The target surface covered by the binder comprises a hydrophobic helix near the N-terminus, a later helix bearing polar and acidic side chains, and neighbouring loops and a strand. The target is an HMA domain-containing protein from a Verrucomicrobiota bacterium, and the binder is an 87-residue helical minibinder. All structures and outcomes here are computed predictions, untested by experiment.

Target sequence: MKRTLFSIAVLLAFALAGCRREDVRTLTLELPGISPQETNKISAALSPYSGVKKDSFRWDFARGTLTLAYDSMQIAGANIRMAIEETGVRVVWPKKTEKRAGH

Starting binder: HLLNHLPREIRILIRMTIIIVLIIQYIEVRERLQRNREIANEFLARRPPGEHREQVEEVIREEEREIRREERRIIRLLIIHIRALLA

This is the structural model for those sequences.
């Protein structure tokens, strides 16, 4: 009884600590024409943002994409796009809404 | 399964712990919606608004849709575990 209740309290404490800290999401960015030589300036531009997971970068030069993970509690996906665009690298933004407005 | 060979009282406590975790995750999802909008708008204040504004708004809305999908998943899981607790 007491050992089981203690085990549940430990599980609750662990779960509470983990749930409160992060919300990690994956973002795929279209960077048409990106070359291996340009990756360092993008990595440097994102290095100040602790919300960006720097060990998560996956480059696909054939498709011209960068896939990364970020903590949406610290930085927004739009801000990551803007930070990369500030390096002079071309970033594809989604097209204007093709769907119905209002929802 | 693993819960079935445990005493009833222990199963109830584990389910209550899971429900508490899900409630906290729900609160964090609501905070994420607000914080992402605020952070994105901070960057907009630094840039001319006309060229990218609708596109930035669409990116923000797409991220909000992903968060709402997770919100719905959390609610679904809450219903499942609350029903199991009350049975």
């Amino acid at each position: 009884m007491k050992r089981t209740l203690f085990s549940i309290a430990v599980l609750l404490a662990f779960a509470l600590a983990g749930c409160r800290r992060e919300d990690v999401r994956t973002l795929t960015l279209e960077l048409p024409g990106i070359s291996p030589q340009e990756t360092n300036k993008i990595s440097a531009a994102l290095s100040p943002y602790s919300g960006v997971k720097k060990d998560s970068f996956r480059w696909d030069f054939a498709r011209g994409t960068l896939t990364l993970a970020y903590d949406s509690m610290q930085i927004a996906g739009a801000n990551i796009r803007m930070a990369i665009e500030e390096t002079g690298v071309r970033v594809v933004w989604p097209k204007k809404t093709e769907k119905r407005a209002g929802h | 399964h693993l819960l079935n060979h445990l005493p009833r009282e222990i199963r109830i406590l584990i389910r209550m712990t899971i429900i508490i975790v899900l409630i906290i995750q729900y609160i964090e999802v609501r905070e994420r919606l607000q914080r992402n909008r605020e952070i994105a708008n901070e960057f907009l204040a630094r840039r001319p608004p006309g060229e990218h504004r609708e596109q930035v708004e669409e990116v923000i809305r797409e991220e909000e849709r992903e968060i709402r999908r997770e919100e719905r998943r959390i609610i679904r899981l809450l219903i499942i575990h609350i029903r199991a607790l009350l049975a």

Every replacement is made in the binder. Each design is built on and compared with the reference, the best design so far. The first reference is the starting binder, which has no reliably predicted position on the target.

## Design 1: position 35

Arg35→Lys is predicted to be harmless, with no real gain. The lysine, in the binder's first helix, keeps the positive charge and only grazes target Met73. The starting binder remains the reference.

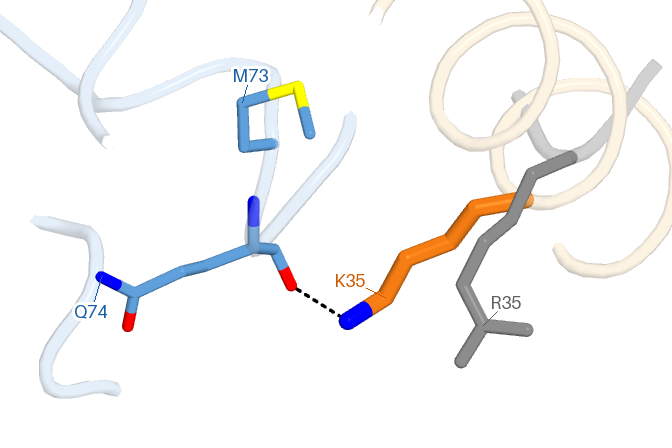
Arg35→Lys near target Met73 and Gln74, with the old side chain gray, the new one orange and target residues blue. In every panel, a dashed line is a polar contact in that particular model; the description keeps to bonds found in a majority of the models.

## Design 2: positions 25, 35 and 40

Gln25→His + Arg35→Glu + Ala40→Leu is predicted to make little difference. These first-helix replacements add a ring, reverse a charge and add bulk, but the binder still finds no definite placement, so their contacts cannot be judged. None is kept.

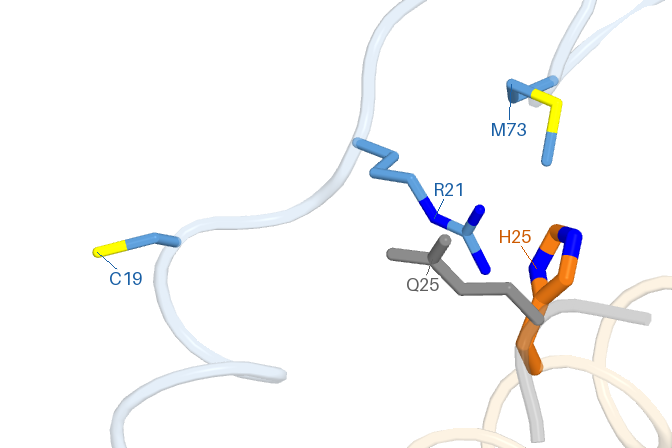
Gln25→His with target Cys19, Arg21 and Met73.

## Design 3: positions 13 and 14

The predicted effect of Leu13→Ile + Ile14→Leu is neutral. Exchanging these isomers in the first helix alters branching while preserving hydrophobicity. The binding mode stays unresolved, and the reference is unchanged.

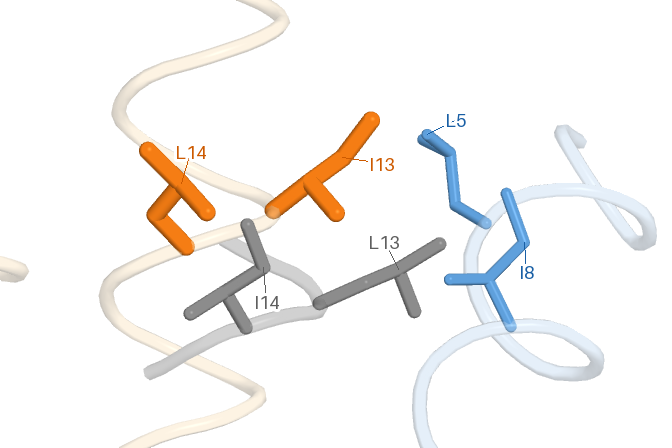
Leu13→Ile + Ile14→Leu with target Leu5 and Ile8.

## Design 4: position 59

Val59→Glu is predicted to be very helpful. The binder now adopts a defined position, with Glu59 in its second helix lying against target Trp93. Glutamate can rest its methylene groups on the ring while leaving its charge in water, and it favors a helix more than valine does. Either property may contribute, although this contact alone hardly explains so large a gain. The design becomes the reference.

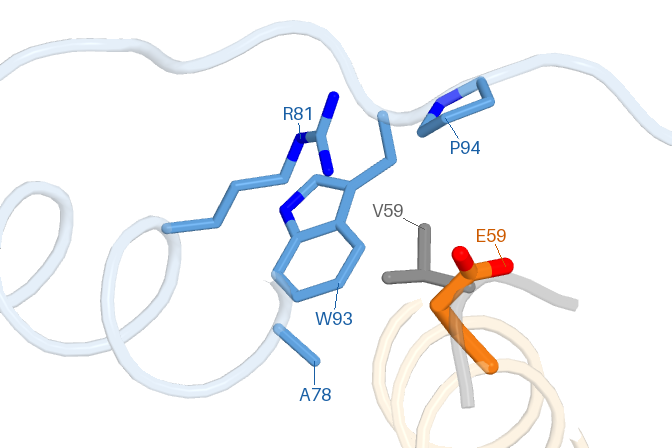
Val59→Glu with target Ala78, Arg81, Trp93 and Pro94.

## Design 5: positions 13, 47 and 55

Leu13→Phe + Arg47→Phe + Gln55→Met is predicted to be harmful. Phe13 adds target Leu5 to the Ile8 and Ala9 that leucine touched, but binder Thr17 loses target Ala13. In the binder's loop, Arg47 formed salt bridges with target Glu85 and Glu86 and a hydrogen bond to the Met82 backbone; phenylalanine merely rests on Met82. Met55 trades a hydrogen bond to the target's Pro94 backbone for packing on Trp93. The lost polar contacts may outweigh the new packing, but no single replacement can be blamed. All are discarded.

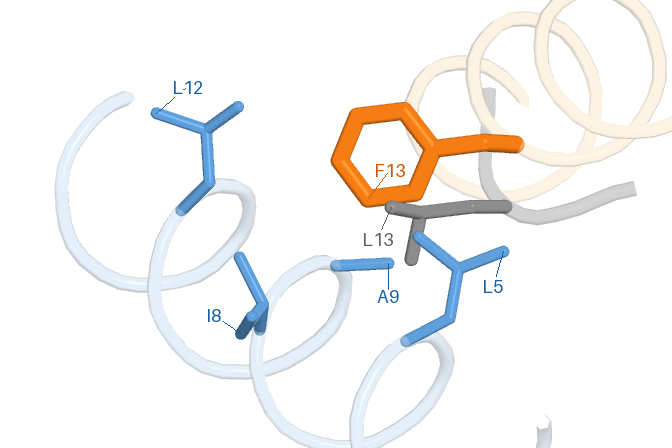
Leu13→Phe with target Leu5, Ile8, Ala9 and Leu12.

## Design 6: positions 47 and 65

For Arg47→Gly + Arg65→Gln, the prediction is strongly harmful, and the reference stands. The binder no longer settles on the target. Glycine removes the side chain that reached target Met82, Glu85 and Glu86 and may loosen the loop. Arg65, in the second helix, had no consistent target contact, which makes position 47 the likelier cause without proving it.

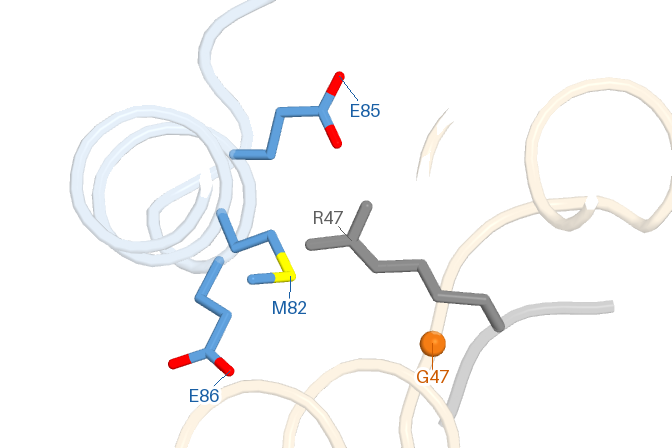
Arg47→Gly with target Met82, Glu85 and Glu86.

## Design 7: positions 35 and 36

Arg35→Tyr + Asn36→Leu is predicted to be very harmful and is dropped. In the reference, Arg35 hydrogen-bonds to the backbone of target Met73 and Gln74, while the backbone of Asn36 bonds to target Asn79. With the replacements, the placement becomes uncertain. Tyrosine cannot reproduce arginine's spread of hydrogen-bond donors, and leucine may fit poorly beside this loop, but their effects are not separated.

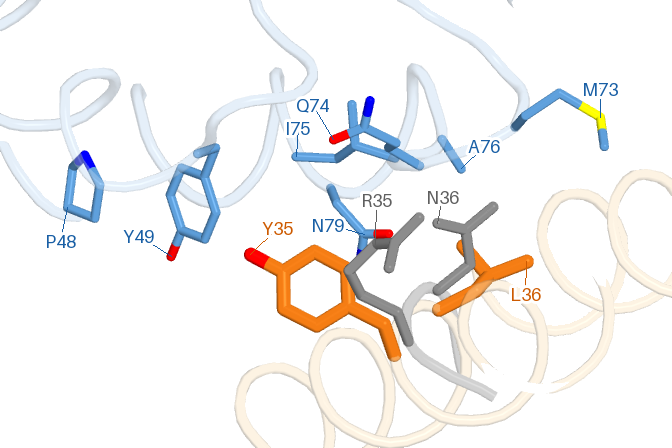
Arg35→Tyr + Asn36→Leu with target Tyr49, Met73, Gln74, Ala76 and Asn79 among the surrounding residues.

## Design 8: positions 20 and 40

Ile20→Val + Ala40→Leu is predicted to do severe harm. The defined binding mode disappears. Ile20 sat against Ala9 and Ala13 of the target's N-terminal helix, which valine may reach less well. Ala40 lightly touched target Asn79 and Met82, where leucine needs more room. Either could be responsible, and neither is kept.

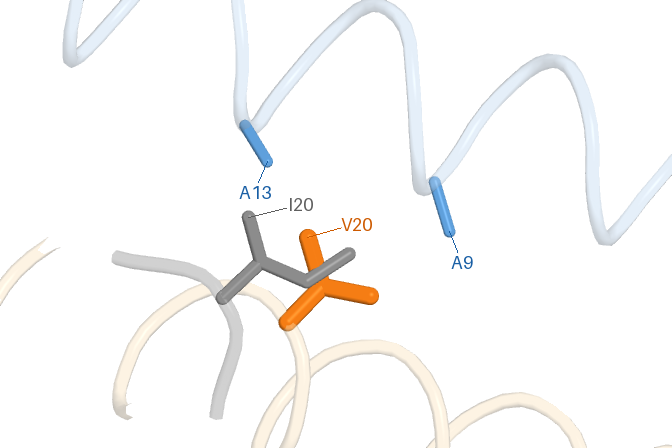
Ile20→Val with target Ala9 and Ala13.

## Design 9: position 40

Ala40→Leu alone is predicted to be very harmful and is rejected. It suffices to unseat the binder, so the previous result says little about Val20. Alanine's slight contact with target Asn79 and Met82 probably marks a close approach with no space for leucine. The same replacement presumably went unpenalized in design 2 because there was no settled interface to disrupt.

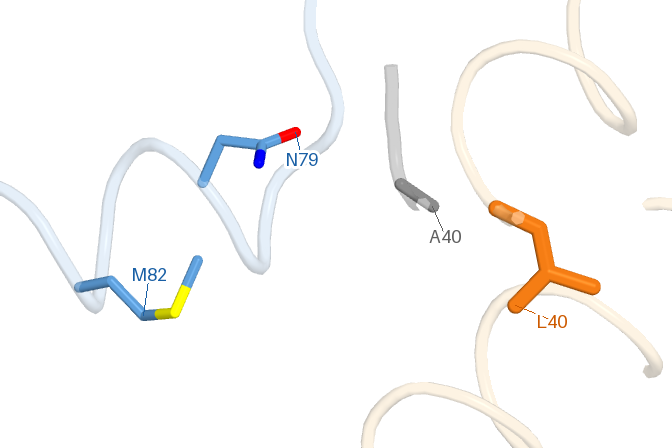
Ala40→Leu with target Asn79 and Met82.

## Design 10: positions 47 and 59

A strongly harmful effect is predicted for Arg47→Asn + Glu59→Val. The short, neutral Asn47 keeps no consistent hold on the target. Elsewhere, binder Asn36 loses its bond to target Asn79, and binder Phe43 leaves target Ala83 and Glu86. Val59 still touches target Trp93 and adds Pro94, so contact with that ring is evidently not enough. Undoing design 4 plausibly contributes, though Asn47 may share the blame. The reference retains Arg47 and Glu59.

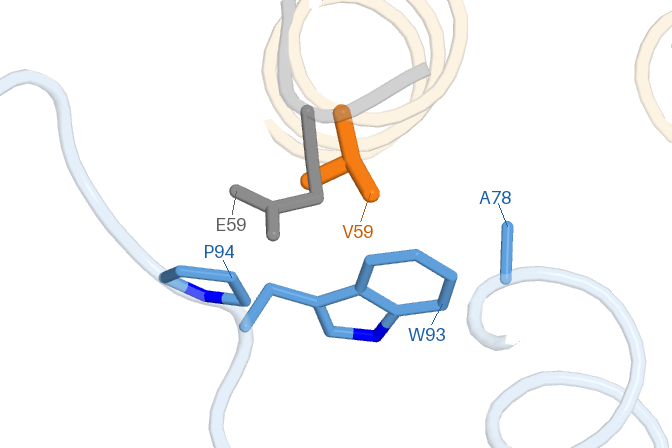
Glu59→Val with target Ala78, Trp93 and Pro94.

## Design 11: position 32

Arg32→Lys is predicted to be harmless but offers no advantage, so it is not adopted. Like arginine, this first-helix lysine lies on target Met73, near the similarly charged target Arg25. Hydrogen bonding to target Ser72 disappears, as does the salt bridge from binder Glu28 to target Arg21. These polar contacts therefore appear dispensable here.

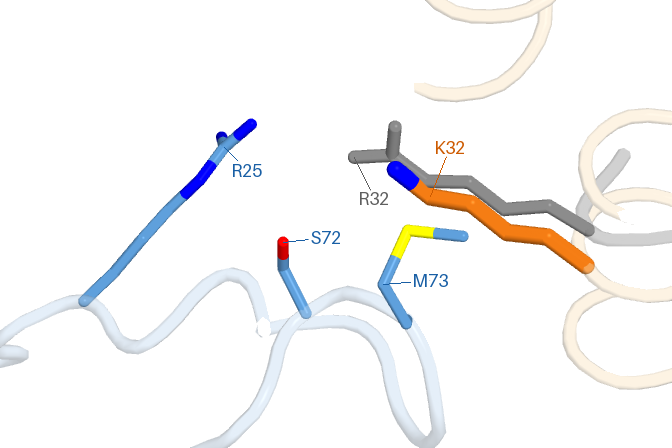
Arg32→Lys with target Arg25, Ser72 and Met73.

## Design 12: position 62

Glu62→Tyr is predicted to be harmful. In the second helix, a salt bridge to target Lys99 gives way to packing and hydrogen bonding with target Arg25, and the binder shifts. Binder Asn36, Leu44 and Gln55 gain contacts with target Gln74, Met82 and Trp93, respectively, while binder Glu28 and Arg32 lose bonds to target Arg21 and Ser72. Since design 11 tolerated similar losses, the missing acidic charge or the shift is the likelier cause. Glu62 stays.

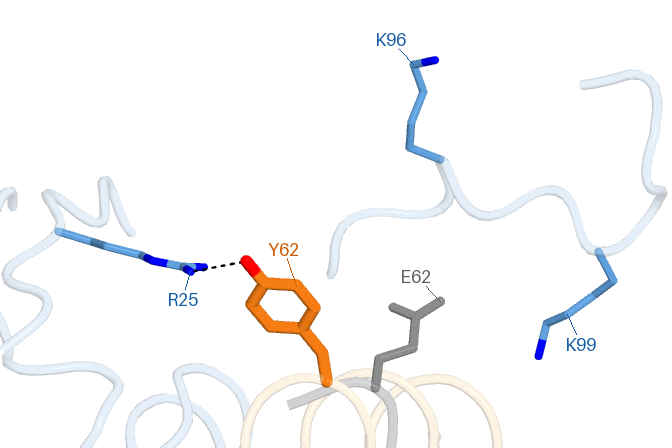
Glu62→Tyr with target Arg25, Lys96 and Lys99.

## Design 13: positions 24, 28 and 39

Ile24→Leu + Glu28→Asp + Ile39→Val is predicted to be harmless, without improving on the reference. Along the first helix, Leu24 preserves isoleucine's packing on target Phe14 and Ala17. The shorter Asp28 gives up the salt bridge to target Arg21 and just brushes Met73, while Val39 keeps target Asn79 but loses Tyr49. The interface seems to tolerate this trimming, which is not carried forward.

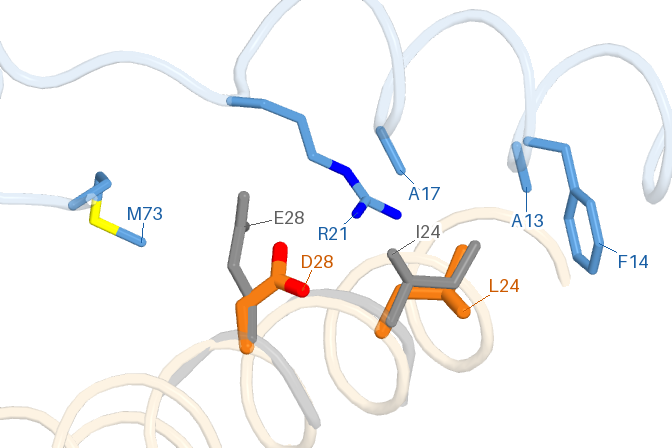
Ile24→Leu + Glu28→Asp with target Ala13, Phe14, Ala17, Arg21 and Met73.

## Design 14: positions 9 and 56

The prediction for Glu9→Asp + Val56→Ala is helpful, making this the new reference. Asp9, early in the first helix, touches target Leu5, where glutamate had no lasting contact. In the second helix, Ala56 keeps valine's contact with target Trp93 but releases Met82. Binder Leu44 now meets Met82, binder Gln55 meets Trp93, and the backbone of binder Ala40 hydrogen-bonds to target Asn79. The smaller residue at 56 may let the helices sit closer, although neither replacement is tested alone.

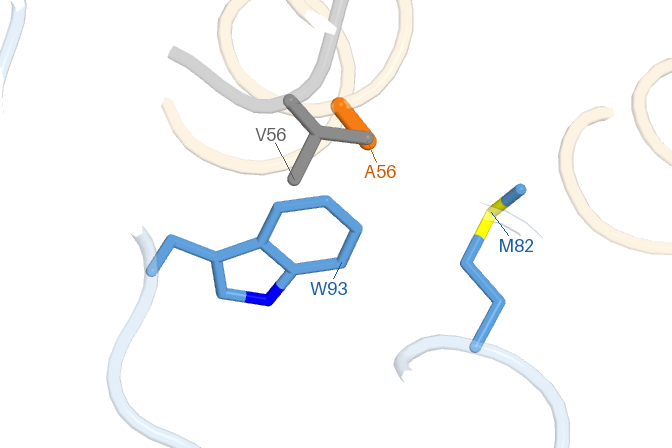
Val56→Ala with target Met82 and Trp93.

## Design 15: position 63

Glu63→Asp is predicted to be very harmful and is not retained. From the second helix, Glu63 hydrogen-bonds to the backbone of target Gly77 and Ala78. These residues begin a helix, where exposed amide groups suit a carboxylate. Aspartate has the same charge but apparently lacks the reach, and only rests against target Ala76. Binder Ile12 gains target Leu5, but binder Arg47 loses its bond to target Met82 and binder Gln55 leaves target Trp93.

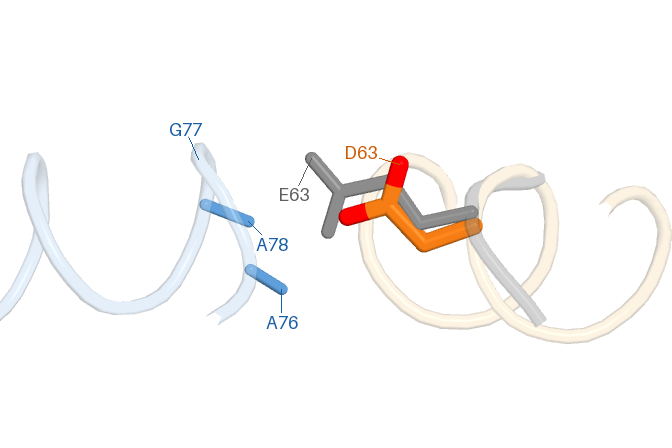
Glu63→Asp with target Ala76, Gly77 and Ala78.

## Design 16: positions 47, 59 and 60

Arg47→Met + Glu59→His + Ile60→Val is predicted to be helpful, and all are kept. His59 maintains glutamate's packing on target Trp93 and Pro94 and adds a hydrogen bond to the Pro94 backbone. Met47 gives up arginine's polar contacts and only skims target Met82 and Glu85, while binder His52 gains packing on Glu85. Val60 lightly touches target Ala78 and Met82, whereas isoleucine packed against Met82. His59 is a plausible source of the gain, but its effect is not isolated. Arg47 is clearly not essential in this setting.

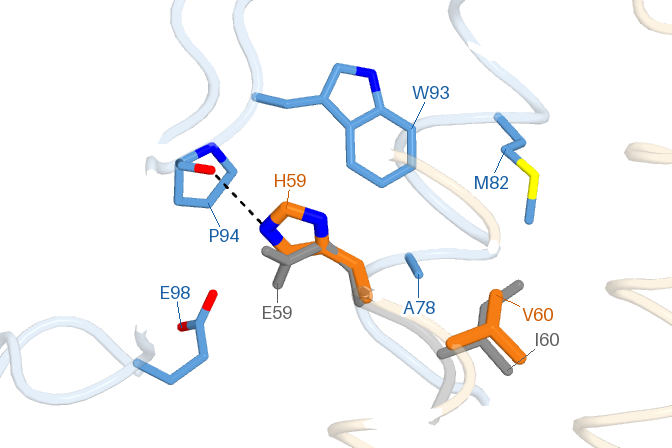
Glu59→His + Ile60→Val with target Ala78, Met82, Trp93, Pro94 and Glu98.

## Final design and target preferences

Design 16 is the best overall, with a confidently modelled interface and a large predicted improvement over the start. It carries Glu9→Asp + Arg47→Met + Val56→Ala + Val59→His + Ile60→Val.

Final binder: HLLNHLPRDIRILIRMTIIIVLIIQYIEVRERLQRNREIANEFLARMPPGEHREQAEEHVREEEREIRREERRIIRLLIIHIRALLA

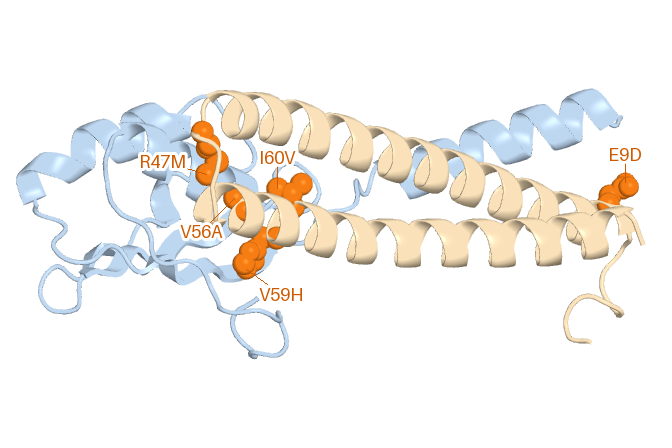
The whole final complex, with the target pale blue, the binder pale orange and side chains that differ from the start as orange spheres.

The predictions favor a nonpolar face, formed by binder Leu13, Met16, Thr17, Ile20, Val21 and Ile24, against the target's N-terminal helix, and hydrophobic Phe43 and Leu44 over target Met82. Much of this packing is inferred from the structure rather than tested.

The clearest predicted preferences are a small residue at binder position 40 beside target Asn79, glutamate at 63 to reach the Gly77 and Ala78 backbone, and a polar residue able to pack on target Trp93 at 59, either glutamate or histidine. Glutamate also suits position 62 near target Lys99. With less certainty, the predictions favor alanine at 56 and hydrogen-bonding Arg35 and Asn36 along the target's Met73 to Asn79 stretch. The final model also pairs binder Arg46, Glu66 and Glu70 with target Glu86, Arg25 and Arg21, respectively.

Conservative changes at binder positions 24, 28, 32 and 39 appear tolerated, and position 47 can hold arginine or methionine, depending on context. The predictions disfavor added bulk at 40, valine at 59, tyrosine at 62 and a shortened acid at 63.